# Side-chain swaps in a minibinder against a Nocardia recombinase family protein

Target, a recombinase family protein from Nocardia: MSTPRAVGYLRRDISGEHQPWHETGIRSVASRTGYTLCKTVALSGTADDPIAQLIDTVRRSRAEAVIVPTLEHVGGEVPERLLREVTEVIPVDNPHQSIARWPLAALLAPPDRDRRPDPHTTNAKPRQ

Starting minibinder: SRMEELIRRLRELGERYDELSEEELQEAHDLMFDILMEAGKRAEEKNGEDFELDWEKDPPLQAVSAFLDAMGDDPNSPEAMRAGLAKWLEAQ

Predicted structure:
Amino acid sequence: MSTPRAVGYLRRDISGEHQPWHETGIRSVASRTGYTLCKTVALSGTADDPIAQLIDTVRRSRAEAVIVPTLEHVGGEVPERLLREVTEVIPVDNPHQSIARWPLAALLAPPDRDRRPDPHTTNAKPRQ
Amino acid sequence: SRMEELIRRLRELGERYDELSEEELQEAHDLMFDILMEAGKRAEEKNGEDFELDWEKDPPLQAVSAFLDAMGDDPNSPEAMRAGLAKWLEAQ
Repeated sequence: MSTPRAVGYLRRDISGEHQPWHETGIRSVASRTGYTLCKTVALSGTADDPIAQLIDTVRRSRAEAVIVPTLEHVGGEVPERLLREVTEVIPVDNPHQSIARWPLAALLAPPDRDRRPDPHTTNAKPRQ
Repeated sequence: SRMEELIRRLRELGERYDELSEEELQEAHDLMFDILMEAGKRAEEKNGEDFELDWEKDPPLQAVSAFLDAMGDDPNSPEAMRAGLAKWLEAQ
């Protein structure tokens, strides 16, 4: 099978009553970026070592990507130990969506401070 | 069961997807979310506060994913909702 696989991830204490909307956003991003969404992991705020639990599911699912509603769900920045397990972590960030897409489309911002909206025209990170 | 009731109603709407009023399309959208929420409740009852939704093997979730895939980026369009229902019905 050639379709790459993804796992969704959210913290239920962060999603709150918006959890169904976060679930649908994760599903939609998986479809638009060409991933088969295998499972979505939904962890409470009391979960022991939530990134380790996520990694376990990633391994069992043979996933290449993790999709989250926002980076807040993984602590604000993607943990290095997660990046050792997957090629990318994709935030669904709805406030940003209409003007930017993530770099999977190979449209990288220039290395300097050149920022432009990327409703598919890329961008905006000043780094590689 | 509640899951069975939700699926039955959404199937009834899907069988007439081309004839649905805007109110009925809104009901179908709400039912899709109700199914998703019910799947989460069933997963929580079975596995506790920390659970997984299995998009590949749980039939209600497979159907929801087909619905969502057909809607794409246009979640409020009547045409997208009709397409979502049509795809949901095929995934049954």

All structures and binding outcomes reported here are computational predictions, and none was measured in the laboratory.

## 1. F33W/L53A

The F33W/L53A variant was predicted to impair binding severely and was set aside. In the parent sequence, F33 on helix 2 lay against target P20, W21 and T24. L53, on the binder's strand, touched target E23 and T40 and paired with the T40 backbone. The variant could not be placed reliably on the target. Crowding by tryptophan or lost packing with alanine could each have been responsible.

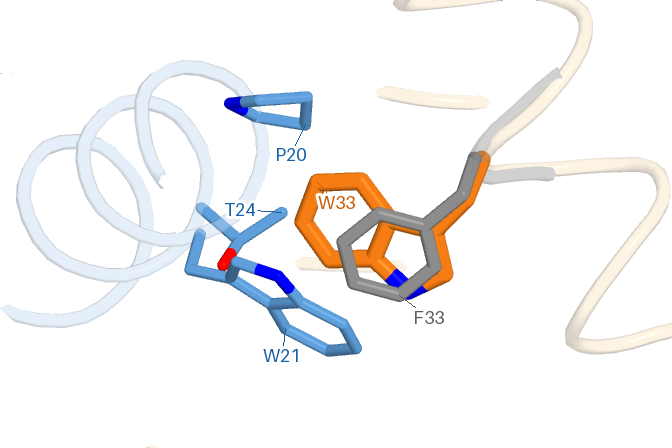
F33W near target P20, W21 and T24, overlaid on the parent's pose, with the old side chain gray, the new one orange and target residues blue. Each close-up shows one of several predicted models, with close polar atoms joined by dashes; only those that persist from model to model count as bonds in the text.

## 2. N76Q

Predicted binding was improved by N76Q, and this variant became the parent sequence. Neither amide side chain made a lasting contact with the target from this loop position. Elsewhere, binder L36 lost its packing against target E23, and binder D69 its hydrogen bond to target S31. These changes did not explain the gain.

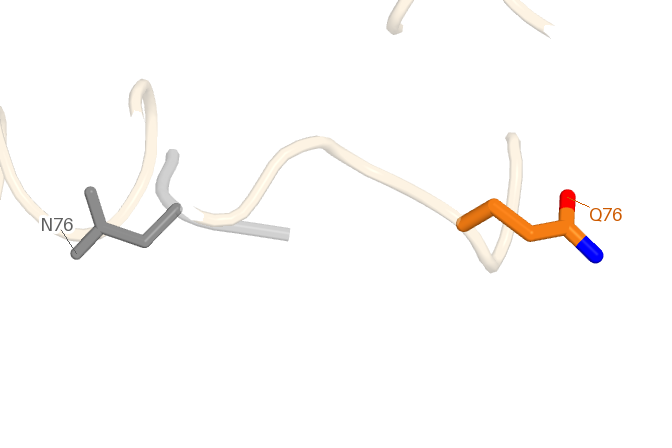
N76Q, with no target residue near enough to be drawn.

## 3. E56L

The loop swap E56L was predicted to be harmless but offered no advantage, so it was not adopted. Binder E56 had formed a salt bridge with target R5 and rested against C38. Leucine kept only the C38 contact, while binder L36 regained target E23. The salt bridge therefore appeared dispensable, at least with a medium-sized replacement.

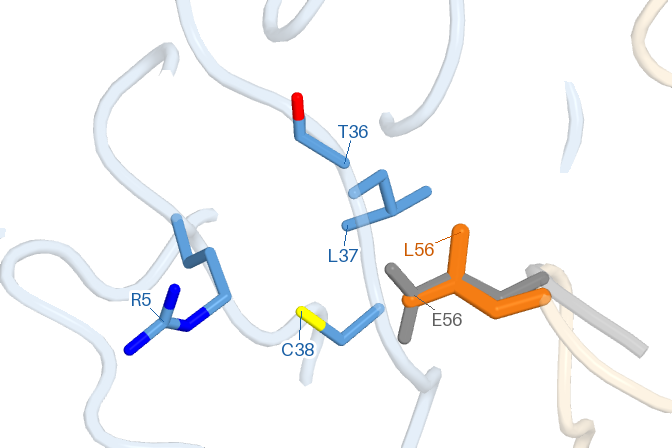
E56L with target R5, T36, L37 and C38.

## 4. E56W

With E56W, the binder was expected to be much weaker, and the swap was rejected. Tryptophan packed against target R5, T36 and C38 in place of the salt bridge. Since leucine had given up the same charge pair without penalty, the likelier problem was fitting a large, rigid ring into this site. Touching more of the target was not in itself a benefit.

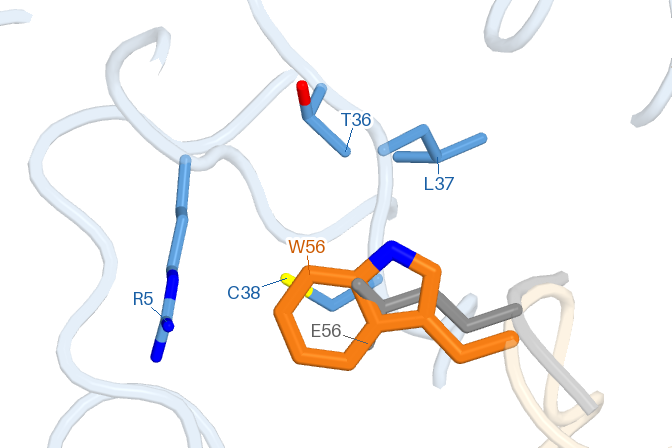
E56W with target R5, T36, L37 and C38.

## 5. H29N/E52L

H29N/E52L was predicted to be very harmful and was discarded. Binder H29, on helix 2, had no persistent target contact. Binder E52, on the strand, had formed salt bridges with target K39 and R60 and a hydrogen bond with T57. No dependable pose emerged for the variant. Placing leucine among these polar partners was the more obvious suspect, although an effect of H29N could not be excluded.

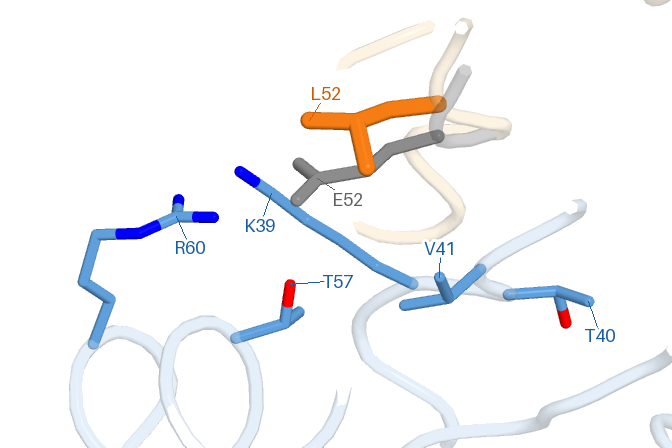
E52L near target K39, T40, V41, T57 and R60, overlaid on the parent's pose.

## 6. D50E/E56D

Predicted binding was greatly reduced by D50E/E56D, and the parent sequence was kept. Binder D50, in the loop before the strand, had packed against target L43 and A47 and hydrogen-bonded to the side chain and backbone of S44. Binder E56 had paired with target R5. Both swaps preserved charge but altered reach, and the variant's placement was uncertain. The tolerance of E56L pointed tentatively to D50E, though a short, charged aspartate need not behave like leucine.

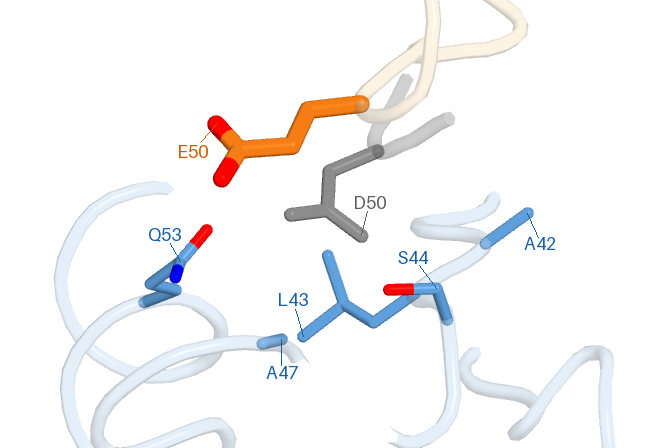
D50E near target A42, L43, S44, A47 and Q53, overlaid on the parent's pose.

## 7. D50L

D50L alone was expected to reduce affinity sharply and was not retained. Leucine still touched target L43, but the A47 contact and the hydrogen bonds to S44 disappeared. The binder shifted, and its E49 also came away from target S44. Leucine is close to aspartate in shape but cannot hydrogen-bond through its side chain, which suggested that this position needed a polar anchor.

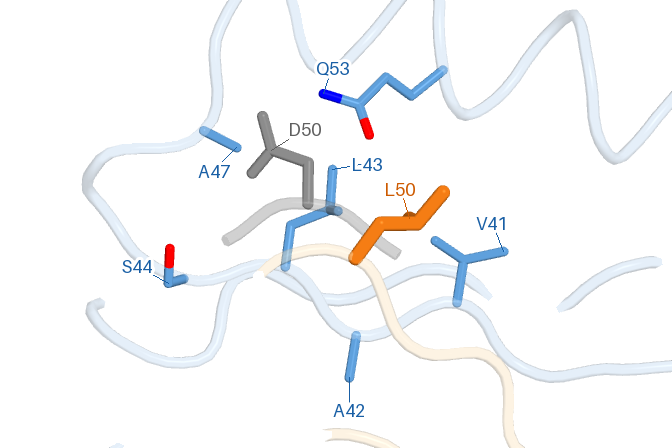
D50L with target V41, A42, L43, S44, A47 and Q53.

## 8. L36N/E49N

The L36N/E49N variant was expected to be a far weaker binder and was dropped. On helix 2, L36 had only grazed target P20, E23 and T24, whereas N36 hydrogen-bonded to E23 and R27. In the binder's loop, N49 kept the backbone hydrogen bond to target R12 but lost the glutamate's packing on S44 and its hydrogen bond to T46. The pose moved, and the new polar contacts evidently did not compensate. Neither swap could be singled out.

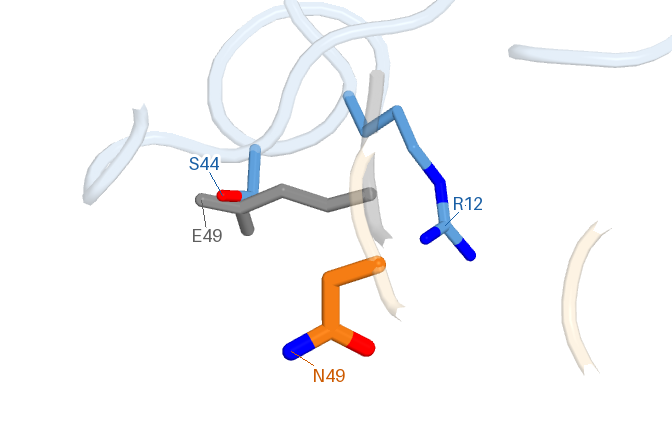
E49N with target R12 and S44.

## 9. L53Y/A91G

L53Y/A91G was predicted to impair binding heavily, so the parent sequence stood. Binder Y53 preserved the packing on target E23 and T40 and the backbone pairing with T40, and it added hydrogen bonds to Q19 and E23. Position 91, on helix 4, had no stable target contact as either residue. The pose shifted, possibly to accommodate the larger ring, though glycine may also have loosened the helix.

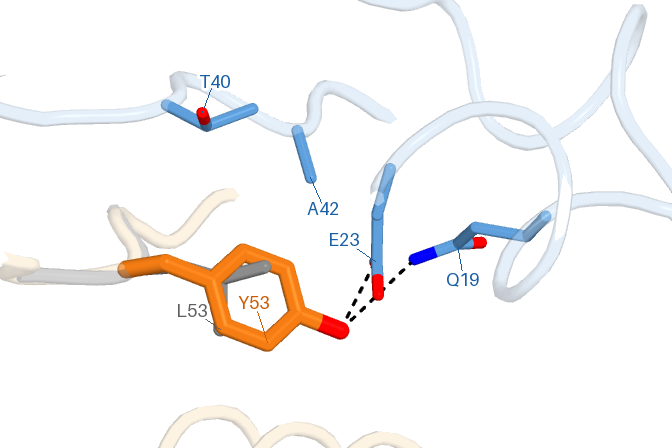
L53Y with target Q19, E23, T40 and A42.

## 10. E52S

The single swap E52S was predicted to be strongly harmful and was rejected. Serine only brushed target K39, T40 and V41, losing the glutamate's salt bridges to K39 and R60 and its hydrogen bond to T57. Polarity alone was thus insufficient. In line with the E52L-containing variant, the site seemed to require a negative charge with enough reach to meet these basic residues.

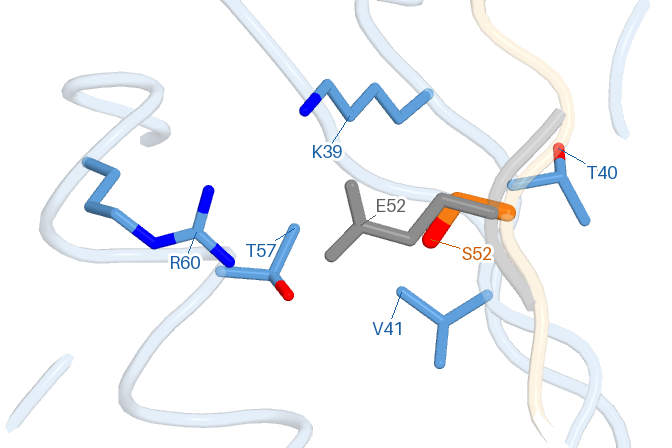
E52S with target K39, T40, V41, T57 and R60.

## 11. W55Q

Predicted binding was reduced by W55Q, which was not carried forward. In the loop after the binder's strand, glutamine kept the tryptophan's contacts with target L37, C38 and K39, the backbone pairing with C38 and the hydrogen bond to T40. It also packed on T40 but no longer reached R27. Gains elsewhere, including a salt bridge from binder D54 to target K39, did not make up the difference. The broad indole ring probably covered this surface better.

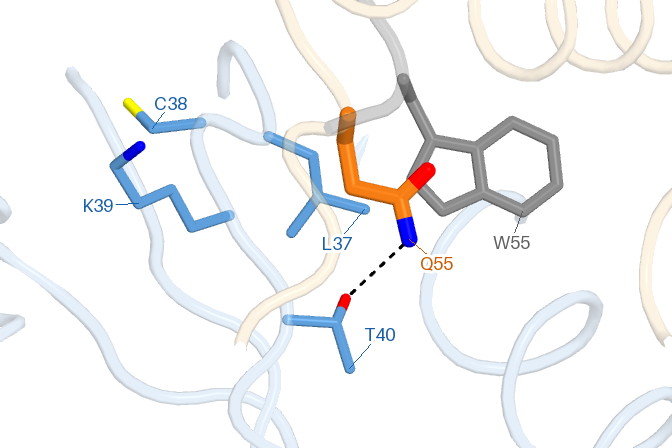
W55Q with target L37, C38, K39 and T40.

## 12. F33L/E49P

F33L/E49P was expected to enhance affinity and became the new parent sequence. Binder L33 lay against target P20 and W21, as phenylalanine had. Binder P49 kept the backbone hydrogen bond to target R12 while giving up S44 and T46. Binder M37 left target P20, but helix 4 made new contacts: L85 with target W21, W88 with P20 and L89 with H18. The smaller leucine may have let this helix approach, and proline may have stiffened the loop, but the two contributions were not separated.

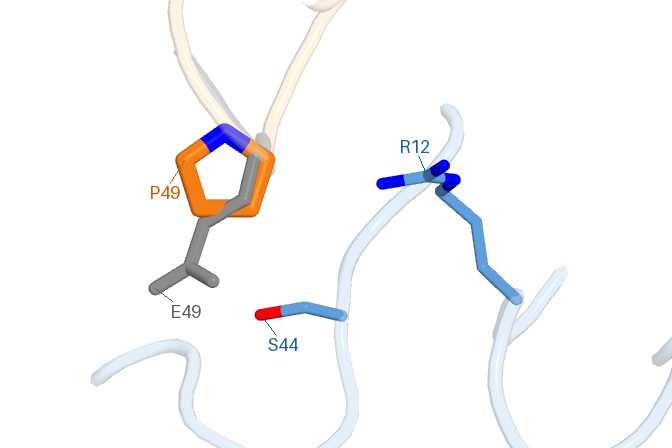
E49P with target R12 and S44.

## 13. D69N/M81I

The D69N/M81I variant was expected to be a weaker binder and was set aside. On helix 3, the salt bridge from D69 to target R27 became a neutral hydrogen bond. On helix 4, isoleucine lacked the methionine's contact with target W21. Nearby packing rearranged, with binder L33 and L36 leaving target P20 and binder M37 returning to it. Either the lost charge pair or the reduced cover of W21 could have accounted for the decline.

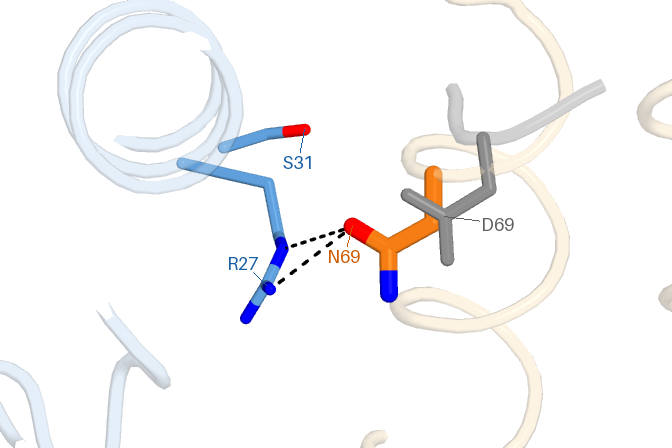
D69N with target R27 and S31.

## 14. M81A/L89N

M81A/L89N was predicted to be highly harmful and was discarded. Both swaps lay on helix 4, where M81 had touched target W21 and L89 had touched E17 and H18. Neither replacement held a contact. Binder L33 and L36 again left target P20, despite new packing by binder M37, L53 and L68. The result suggested that the nonpolar face of helix 4 mattered, without showing which position mattered more.

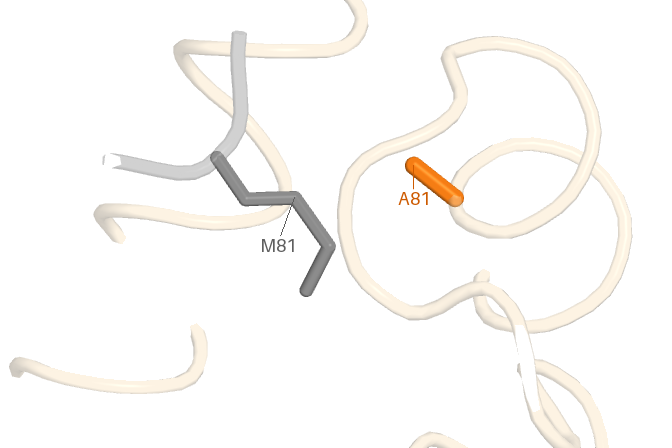
M81A, with no target residue near enough to be drawn.

## 15. D50Y

Predicted binding was essentially unchanged by D50Y, and the parent sequence was retained. Tyrosine left target L43, S44 and A47 to pack against V41, Q53 and L54, hydrogen-bonding to T57 and to the backbone of Q53 and L54. Binder P49 and F51 lost target R12, while binder E44 gained a hydrogen bond to target S44. Unlike leucine in the earlier parent, tyrosine found alternative polar partners, which may explain why it was tolerated.

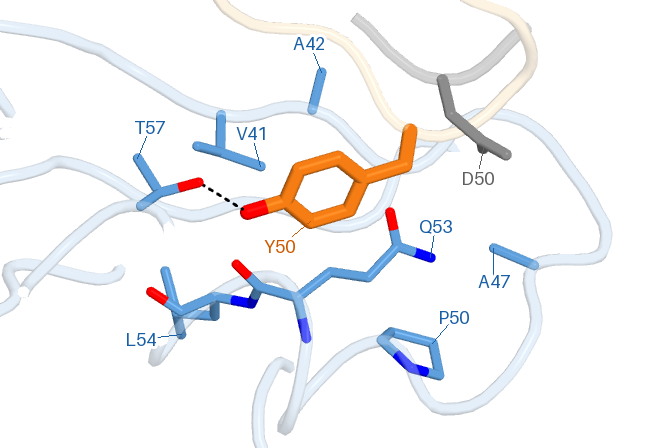
D50Y with target V41, A42, A47, P50, Q53, L54 and T57.

## 16. E44V/S65L

E44V/S65L was expected to reduce affinity drastically and was not adopted. Binder E44, on helix 2, had formed a salt bridge with target R12, and S65, on helix 3, had hydrogen-bonded to target R27. The variant had no trustworthy pose. Each swap removed a polar partner from an arginine, so either or both may have caused the loss.

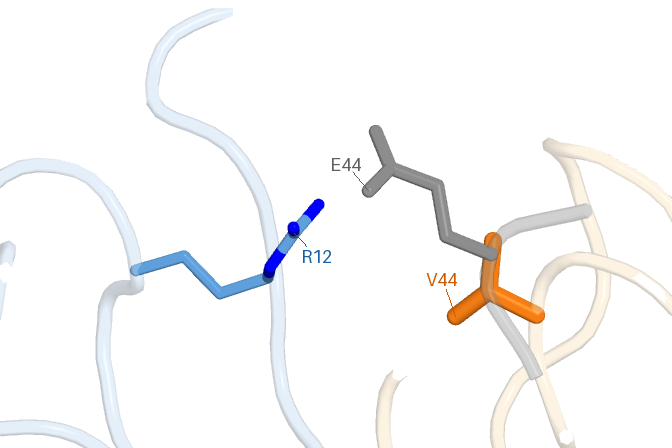
E44V near target R12, overlaid on the parent's pose.

## 17. E52S/D74G

For E52S/D74G, predicted binding was much reduced, and the variant was rejected. Binder S52 made no sustained contact in place of the glutamate's links to target K39, T57 and R60. Loop residue D74 had not engaged the target, and glycine there only skimmed target W21. The pose shifted, and binder L36, W55 and L85 lost packing on target P20, E23 and W21, respectively. E52S alone had been very harmful in the earlier parent and was probably the main cause.

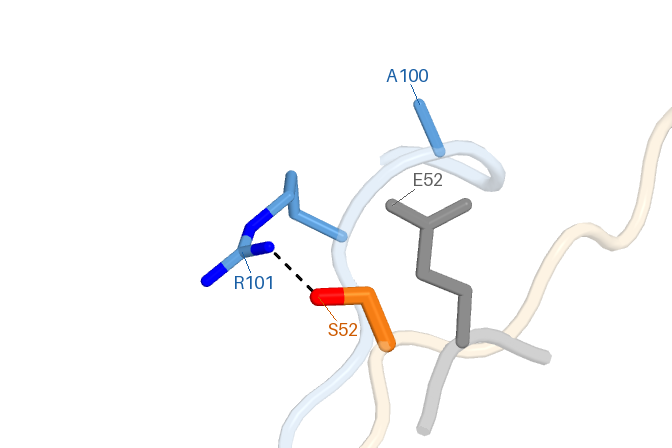
E52S with target A100 and R101.

## 18. E44D/L89F

E44D/L89F was predicted to impair binding greatly and was dropped. The binder took up a different pose, in which D44 lacked the salt bridge to target R12 and made only glancing contact with target I99. Binder F89 did not maintain the leucine's packing on target E17 and H18. Aspartate may have been too short or phenylalanine too bulky, and the paired swaps left this unresolved.

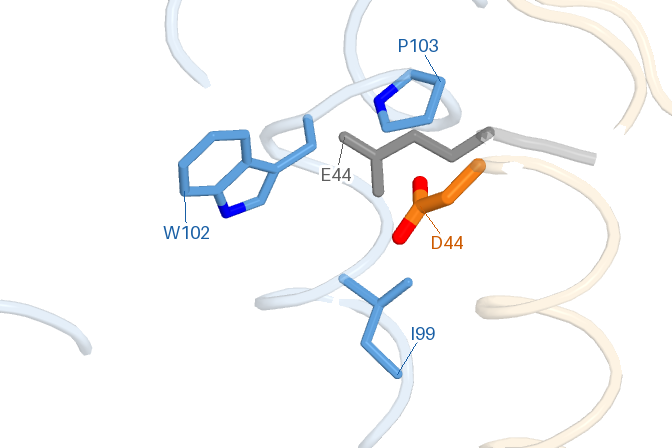
E44D with target I99, W102 and P103.

## The final design

The best design was variant 12, which carried F33L/E49P/N76Q relative to the start. It was expected to be a much stronger binder than the starting sequence, and its interface was modelled with confidence.

Final sequence: SRMEELIRRLRELGERYDELSEEELQEAHDLMLDILMEAGKRAEEKNGPDFELDWEKDPPLQAVSAFLDAMGDDPQSPEAMRAGLAKWLEAQ

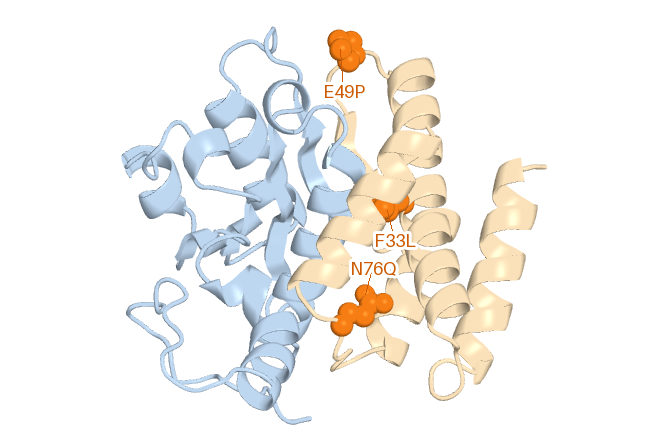
The final complex, with the target pale blue, the binder pale orange and the side chains that differ from the start shown as orange spheres.

## What the predictions favor

The predictions favored a binder strand and flanking loops that paired with the target backbone, with binder F51, L53 and W55 meeting target A42, T40 and C38. Single swaps gave the clearest side-chain preferences: glutamate at 52 for target K39, T57 and R60, tryptophan at 55, and a hydrogen-bonding aspartate or tyrosine at 50. Position 56 accepted glutamate or leucine.

Paired swaps gave less certain support to the rest. Around target E17, H18, P20 and W21, the favored design used nonpolar binder residues L33, L36, M81, L85, W88 and L89. It met target R12 with E44 and the backbone of P49, and target R27 with S65 and D69. Binder Q76 was favored without any evident contact.

The predictions argued against leucine at binder position 50, serine at 52, glutamine at 55 and tryptophan at 56. More tentatively, they discouraged removing the polar partners of the target's arginines R12 and R27, thinning the nonpolar face of helix 4, or enlarging residues 33, 53 and 89.